# Editing a nanobody against a FecR C-terminal domain protein

The target is a Bacteroidota FecR C-terminal domain-containing protein: MPEPMALPTGQPQTLVFDHTPVVAVFKKLEAAYGIVINYDVDLLTGCELTAEFGSESLFEKLDLICRATESHYEVIDAQIVIYSKGCR

The starting nanobody, numbered sequentially along its chain: QVQLQESGGGLVQAGGSLRLSCAVSGSLSSDNTNGWYRQAPGKQREFVASIFSSGRTNYRDSVKGRFTISRDNAKNTVYLQMNSLKPEDTAVYYCNAIEITPGRSAKLKYYWGQGTQVTVSS

Here is the predicted structure of the unmutated complex.
């Protein structure tokens, strides 16, 4: 499990989402960066995102996604924990 | 209609400093961010720094400790203070705004300025 200082911040990763379920967005980030993201699936079911990410860091991407989903994140024990109000 | 206008670019020697300004006009909805990106010839545009309305900031690793983004909400102006400049910082610098439309089908909409040239000579 990567710790916050061990999270990959190297190469930018271009990620394009078009009406993409937010759960799938988080899964894509997990795969692209090799990280663990924890969230309440029931709160995020039905939420979609349209966005084009380019060279933004992981944390910039997370900040933008969280703002779009009325959420915030914290790094706890080298994991990303999403706190959401949901989008329904 | 949202418009962004950069200023403050120019020619500077390595080790020097520049302060870029970005005047933002027009109406953005409630949640937005401002940022700076740069593009050197033949390269893709790359993220430099961002600032959220909350004051939270993010930086590209290669500029941390040298560049500082800030925002004057009263003047609706975003700044990039660039210190310890290096030749690899040479690029056209673009400011942007990202309008965040939250909801069931959320969307990020990007607005871009025209760019200002920064040239760092050795």
């Amino acid at each position: 499990m990567p710790e916050p200082m061990a999270l990959p911040t190297g190469q930018p990763q271009t990620l394009v989402f078009d009406h993409t379920p937010v759960v799938a967005v988080f899964k894509k980030l997990e795969a692209a960066y090799g990280i663990v993201i924890n969230y309440d699936v029931d709160l995020l079911t039905g939420c979609e995102l349209t966005a084009e990410f380019g060279s933004e860091s992981l944390f910039e991407k997370l900040d933008l996604i969280c703002r779009a989903t009325e959420s915030h994140y914290e790094v706890i024990d080298a994991q990303i924990v999403i706190y959401s109000k949901g989008c329904r | 209609q949202v418009q962004l206008q950069e200023s403050g670019g120019g020619l500077v020697q390595a080790g020097g400093s520049l302060r870029l300004s970005c005047a933002v006009s027009g109406s953005l909805s409630s949640d937005n961010t401002n940022g700076w990106y740069r593009q050197a010839p033949g390269k893709q545009r790359e993220f430099v720094a961002s600032i959220f309305s909350s004051g939270r900031t993010n930086y590209r690793d290669s500029v941390k400790g040298r560049f500082t983004i800030s925002r004057d909400n009263a003047k609706n102006t975003v700044y990039l203070q660039m210190n310890s400049l290096k030749p690899e910082d040479t690029a056209v610098y673009y400011c942007n705004a990202i309008e965040i439309t939250p909801g069931r089908s959320a969307k990020l909409k990007y607005y871009w300025g025209q760019g200002t040239q920064v040239t760092v000579s050795s």

All structures and binding outcomes here are computed predictions, not measurements.

## Round 1

Binder S54 in CDR2 has no steady contact. In CDR3, L108 packs against target A51, F53 and L64, and Y110 hydrogen-bonds to target E52 and E56. What follows from S54→R, L108→D and Y110→T?

Predicted binding is far weaker, with no reliable pose. Burying aspartate among nonpolar residues is a likely cost. The starting design remains the template, the best so far.

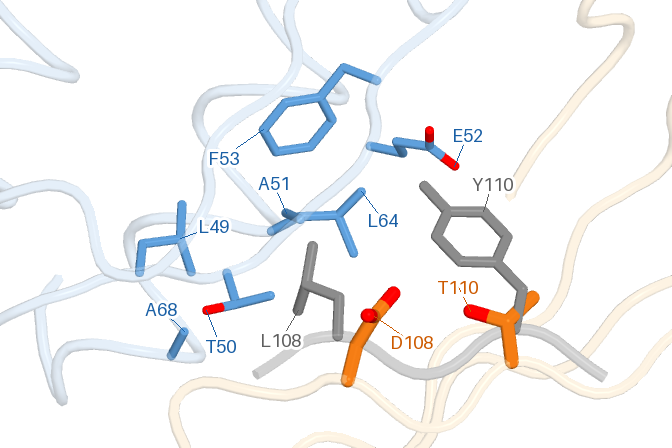
L108→D and Y110→T near target A51, F53 and L64, on the earlier pose, with old side chains gray, new ones orange and target residues blue. In every panel, a dashed line is a polar contact in that particular model; the text counts only contacts that most of the models share.

## Round 2

Binder F52 rests on target E60, D63, L64 and R67, and I98 on L64. R104 and L108 pair with the target's backbone at E48 and T50. How do F52→Y, I98→F, R104→G and L108→E fare?

The design ranks far lower and cannot be placed confidently. A charge at 108 is again a suspect.

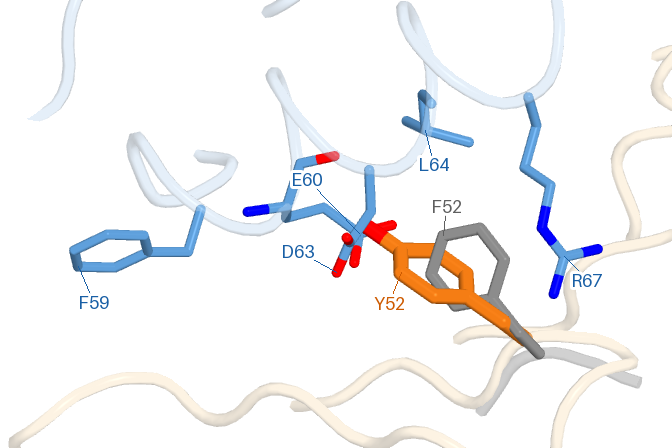
F52→Y near target E60, D63, L64 and R67, on the earlier pose.

## Round 3

In CDR3, S105 grazes target H19 and E48, K109 has no steady partner, and Y110 bonds to target E52 and E56. What do S105→H, K109→R and Y110→I do?

They are predicted to strengthen binding and enter the template. The pose shifts: H105 hydrogen-bonds to target E48, and I110 packs on target F53 and L64, while R109 stays free. Added nonpolar packing may outweigh the lost tyrosine bonds.

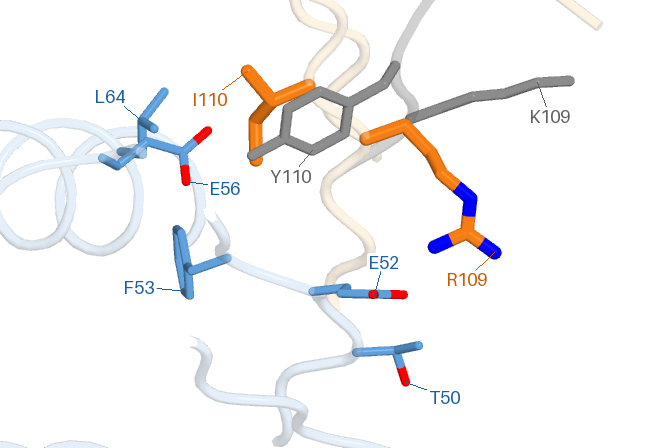
Y110→I and K109→R near target E52, F53, E56 and L64.

## Round 4

Binder T33 in CDR1 hydrogen-bonds to target R67, I100 packs on R67 and A68, and A106 pairs with the target's backbone at E48 and T50. What about T33→N, I100→L and A106→P?

Predicted binding is much weaker, and no dependable pose emerges. Proline lacks a backbone NH, so it probably disrupts the strand pairing.

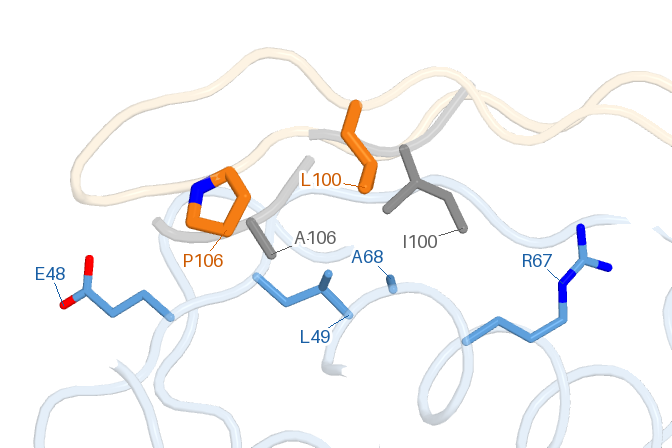
A106→P and I100→L near target E48, R67 and A68.

## Round 5

Binder I100 and A106 both touch target A68, while R104 bonds to the backbone of target E48 and C87. How does the template take I100→L, R104→M and A106→L?

It drops far down the ranking, without a trustworthy pose. Leucine may be too bulky at 106, though no edit is tested alone.

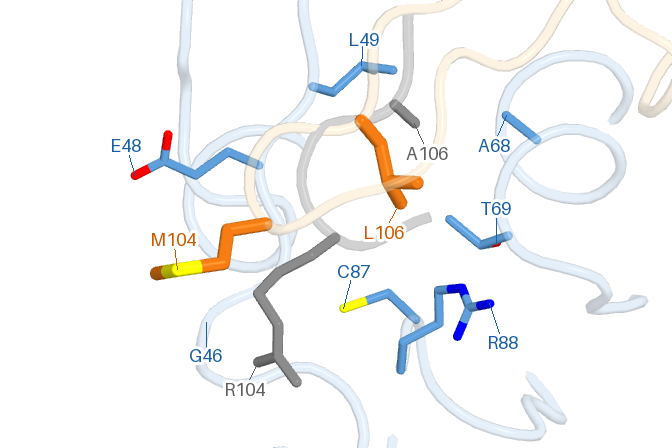
A106→L and R104→M near target E48, A68 and C87.

## Round 6

Binder N32 has no steady contact, I98 packs on target L64, and H105 bonds to target E48. Where do N32→D, I98→L and H105→S lead?

Predicted binding is weaker. S105 keeps the E48 bond and L98 also reaches target R67, but binder I100 leaves R67 and framework R45 loses its bonds to target S55. These indirect losses may be responsible.

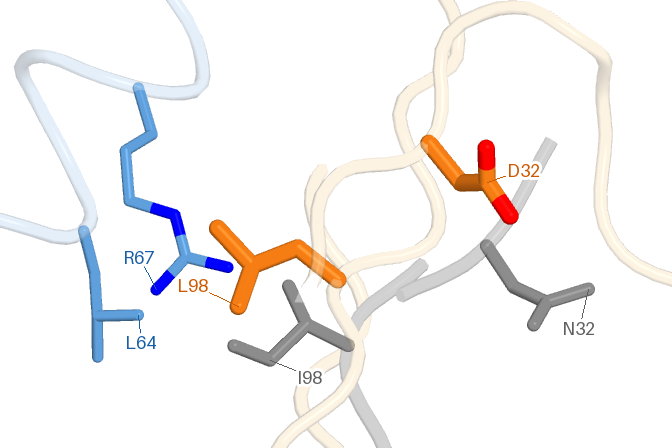
I98→L and N32→D near target L64 and R67.

## Round 7

Binder N32 is free, T33 bonds to target R67, and L108 lies against target L49, A51, F53, L64 and A68. What comes of N32→Y, T33→R and L108→I?

The design ranks higher and becomes the template. R33 forms a salt bridge with target E60, I108 additionally reaches target I65, and Y32 has no steady contact. Charge pairing and a snugger nonpolar fit could both contribute.

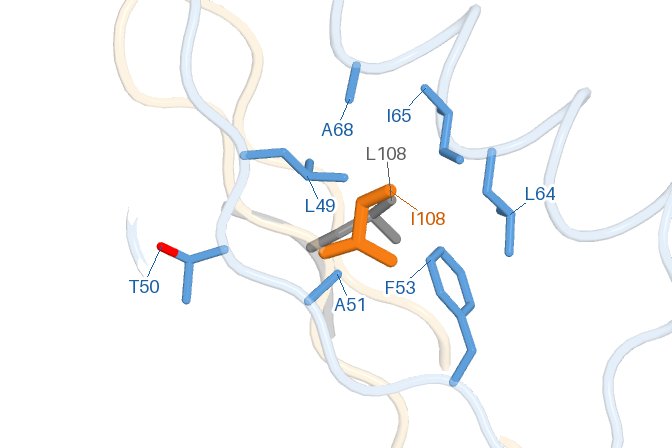
L108→I among target L49, A51, F53, L64, I65 and A68.

## Round 8

Binder D31 forms a salt bridge with target R67, K107 brushes target T50, and L28 and E99 lack steady partners. What is the effect of L28→T, D31→I, E99→D and K107→T?

Predicted binding is stronger, and all four carry forward. The salt bridge disappears and no new side chain gains a firm contact. However, binder Y32 now packs on target L64 and R67, and I100 reaches L64, suggesting an indirect benefit.

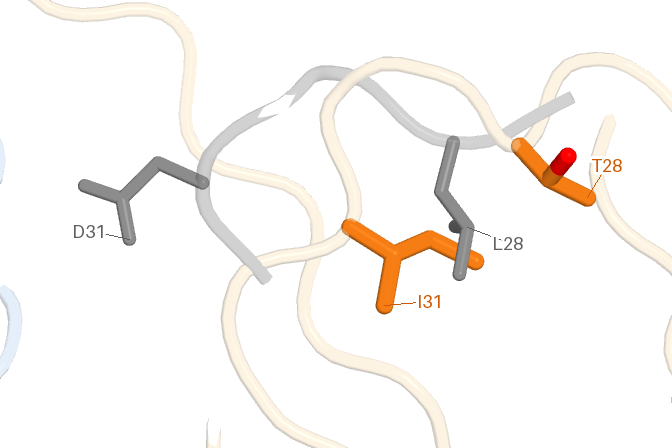
D31→I and L28→T, with the old binder on the new pose and no target residue close enough to draw.

## Round 9

Binder R33 pairs with target E60, R104 bonds to the backbone of target E48, and A106 packs on target A68. How do R33→K, R104→N and A106→E compare?

They are predicted to weaken binding greatly. E106 keeps alanine's contacts, but K33 loses the salt bridge and N104 makes no steady contact. Losing those two anchors plausibly matters.

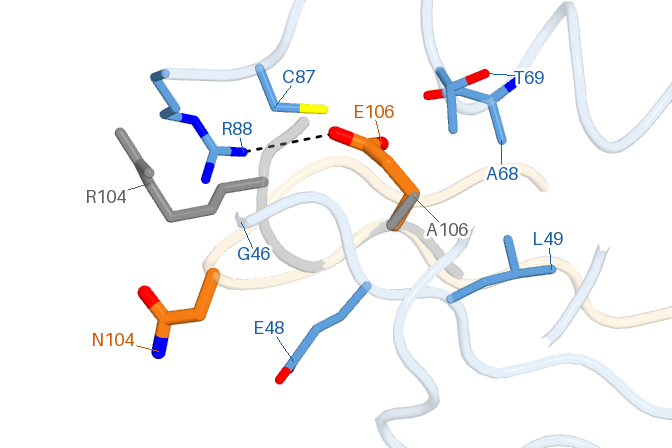
A106→E and R104→N near target E48, A68 and R88.

## Round 10

Binder I100 covers target L64, R67 and A68, R104 lies near the like-charged target R88, and A106 touches target A68. What happens with I100→L, R104→E and A106→V?

This design ranks far lower. Backbone pairing survives and V106 adds target L49 and T69, while L100 loses L64 and binder P102 leaves A68. The contacts do not explain so large a drop.

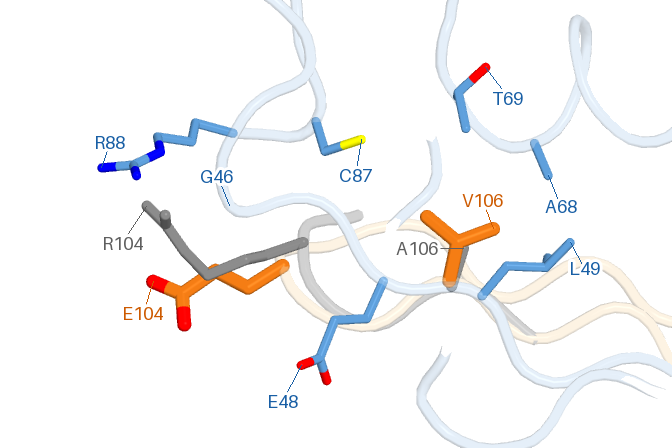
A106→V and R104→E near target L49, A68, T69 and R88.

## Round 11

Binder Y32 packs on target L64 and R67, H105 bonds to target E48, and T107 grazes target T50. What do the reversions Y32→N, H105→S and T107→K bring?

Weaker predicted binding. N32 only skims R67, and S105 makes no steady bond to E48, so the smaller side chains probably give up useful contact.

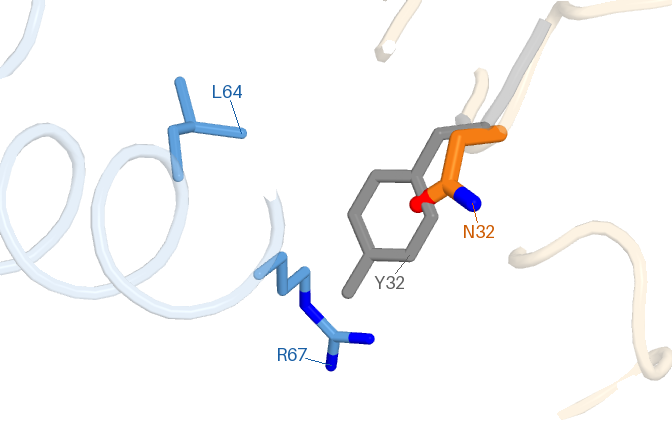
Y32→N near target L64 and R67.

## Round 12

Binder Y32 rests on target L64 and R67, R33 pairs with target E60, G103 brushes target A68, and A106 packs against it. How do Y32→D, R33→K, G103→F and A106→K turn out?

Predicted binding is far weaker, with no credible pose. Lost aromatic packing and crowding near A68 are both possible causes.

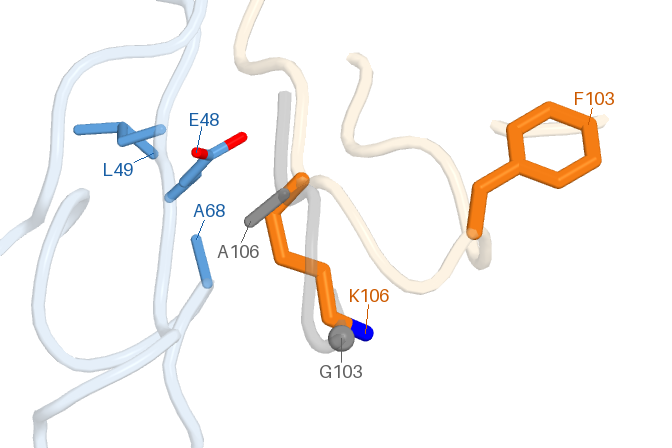
A106→K and G103→F near target E48, L49 and A68.

## Round 13

Binder I98 packs on target L64, G103 lightly touches target A68 and C87, and R109 has no steady partner. What results from I98→V, G103→D and R109→N?

The edits are predicted to strengthen binding and join the template. V98 keeps L64, N109 stays free, and D103 forms a backbone hydrogen bond with A68. Binder P102 moves onto target R67 and E70, so the CDR3 tip may be better seated.

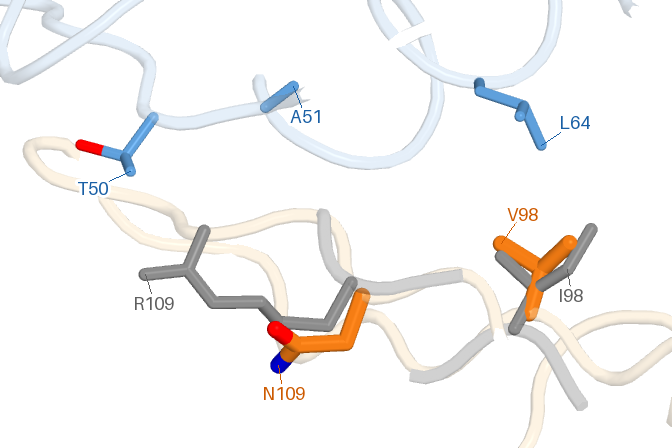
I98→V and R109→N near target T50, A51 and L64.

## Round 14

Binder F52 touches target D63, I100 covers target L64, R67 and A68, and I108 sits between the target's strand and helix. What follows F52→Y, I100→E and I108→A?

The design ranks much lower and finds no convincing pose. Alanine likely leaves a cavity, while glutamate puts charge against nonpolar surface.

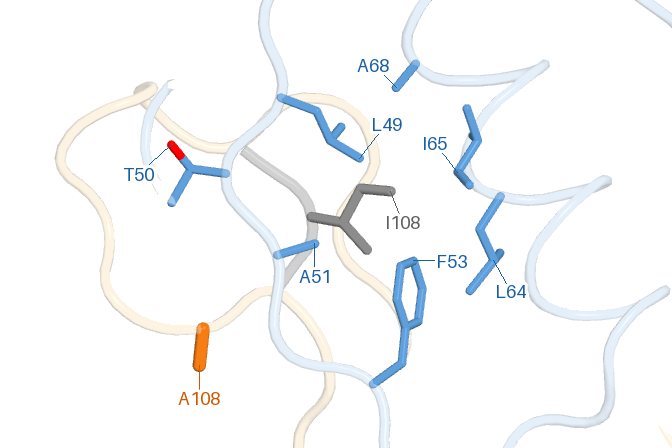
I108→A among target L49, A51, F53 and L64, on the earlier pose.

## Round 15

Binder Y32 bonds to target D63 and packs along that helix, F52 touches D63, and D103 bonds to target A68. What do Y32→K, F52→N and D103→Q change?

Predicted binding becomes far weaker. K32 and N52 have no steady contacts, and Q103 merely grazes A68. Stripping both aromatic rings from the helix is a likely cost.

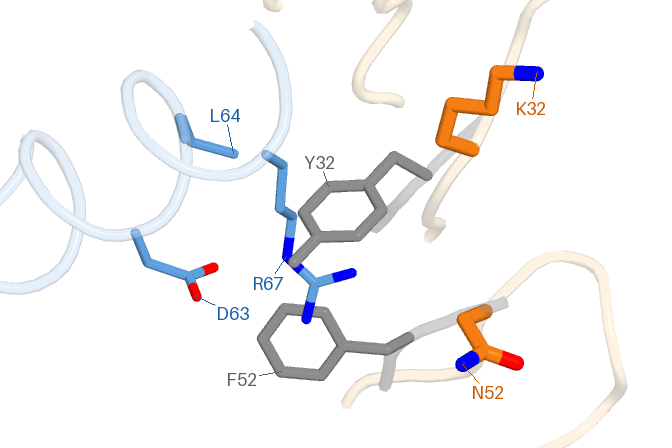
Y32→K and F52→N near target D63, L64 and R67.

## Round 16

Binder Y32 lies on the target helix, R104 bonds to the backbone of target G46, E48 and C87, and I108 packs around target F53. How do Y32→K, R104→N and I108→R perform?

They rank far lower, with the pose uncertain. Arginine probably suits the nonpolar pocket no better than the acidic residues do.

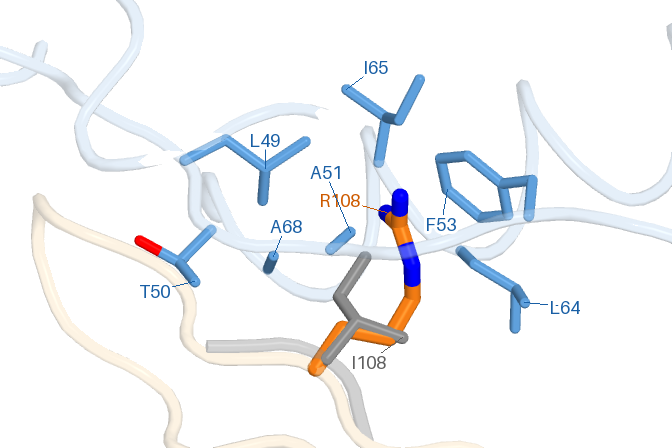
I108→R among target L49, A51, F53 and L64, on the earlier pose.

## Round 17

Binder T107 touches target T50, I108 fills the pocket, and I110 packs on target F53 and E56. What happens on restoring T107→K, I108→L and I110→Y?

Predicted binding is much weaker. L108 misses target L49 and A68, Y110 trades packing for a bond to the backbone of target E52, and binder Y32 loses target D63. Looser packing may explain it.

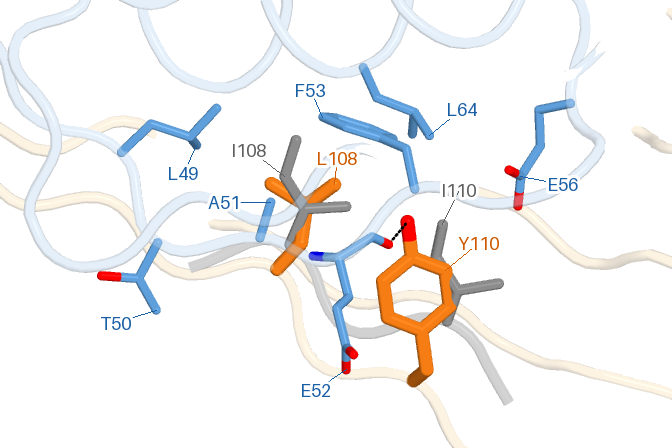
I108→L and I110→Y near target L49, E52, F53 and L64.

## Round 18

Binder R56 in CDR2 forms a salt bridge with target D63, V98 touches target L64, and I108 occupies the pocket. What about R56→T, V98→W and I108→V?

The edits are predicted to weaken binding sharply. T56 loses the bridge, and V108 packs only on target A51 and L64. W98 spreads across target E60, D63 and L64, perhaps displacing binder Y32, which loses D63 and L64.

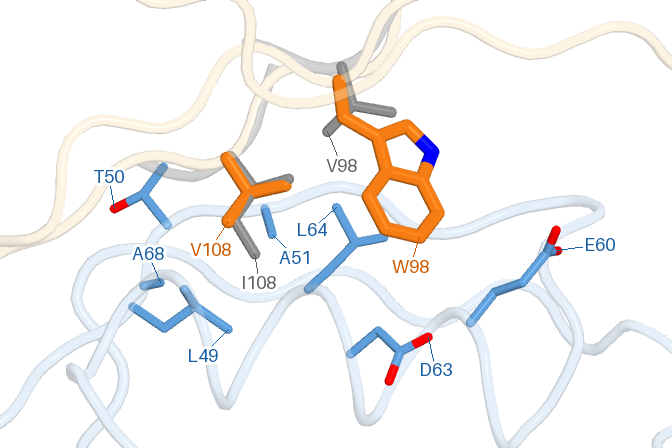
I108→V and V98→W near target A51, E60, D63 and L64.

## What the predictions favor

The best design, from round 13, ranks far above the start and has a confidently predicted interface: QVQLQESGGGLVQAGGSLRLSCAVSGSTSSIYRNGWYRQAPGKQREFVASIFSSGRTNYRDSVKGRFTISRDNAKNTVYLQMNSLKPEDTAVYYCNAVDITPDRHATINIYWGQGTQVTVSS

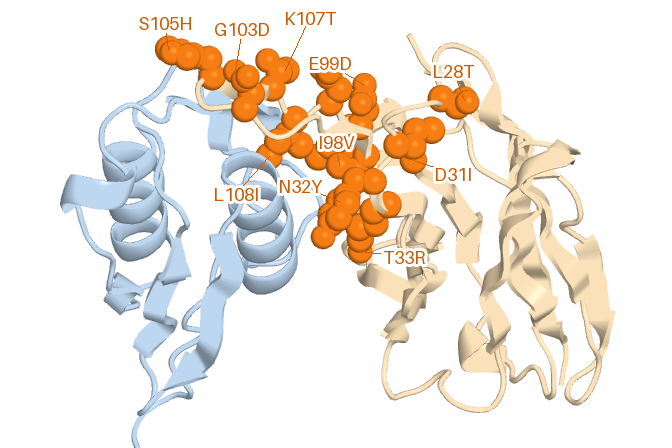
The whole final complex, with the target pale blue, the binder pale orange and side chains that differ from the start as orange spheres.

Because edits come in groups, each preference is an inference. The predictions favor a CDR3 that pairs with the target strand at E48 and T50 through the backbones of binder 104, 106 and 108. Isoleucine at 108 fills the pocket of target L49, A51, F53, L64 and A68, flanked by nonpolar V98, I100 and I110. Binder H105 adds a hydrogen bond to target E48.

Along the target helix, they favor aromatic rings at binder 32 and 52, and arginines at 33 and 56 facing target E60 and D63.

They disfavor charged or small side chains at binder 108 and bulky aromatics at 98. Every design that replaces binder I100, R104 or A106 ranks far lower, so those are best kept.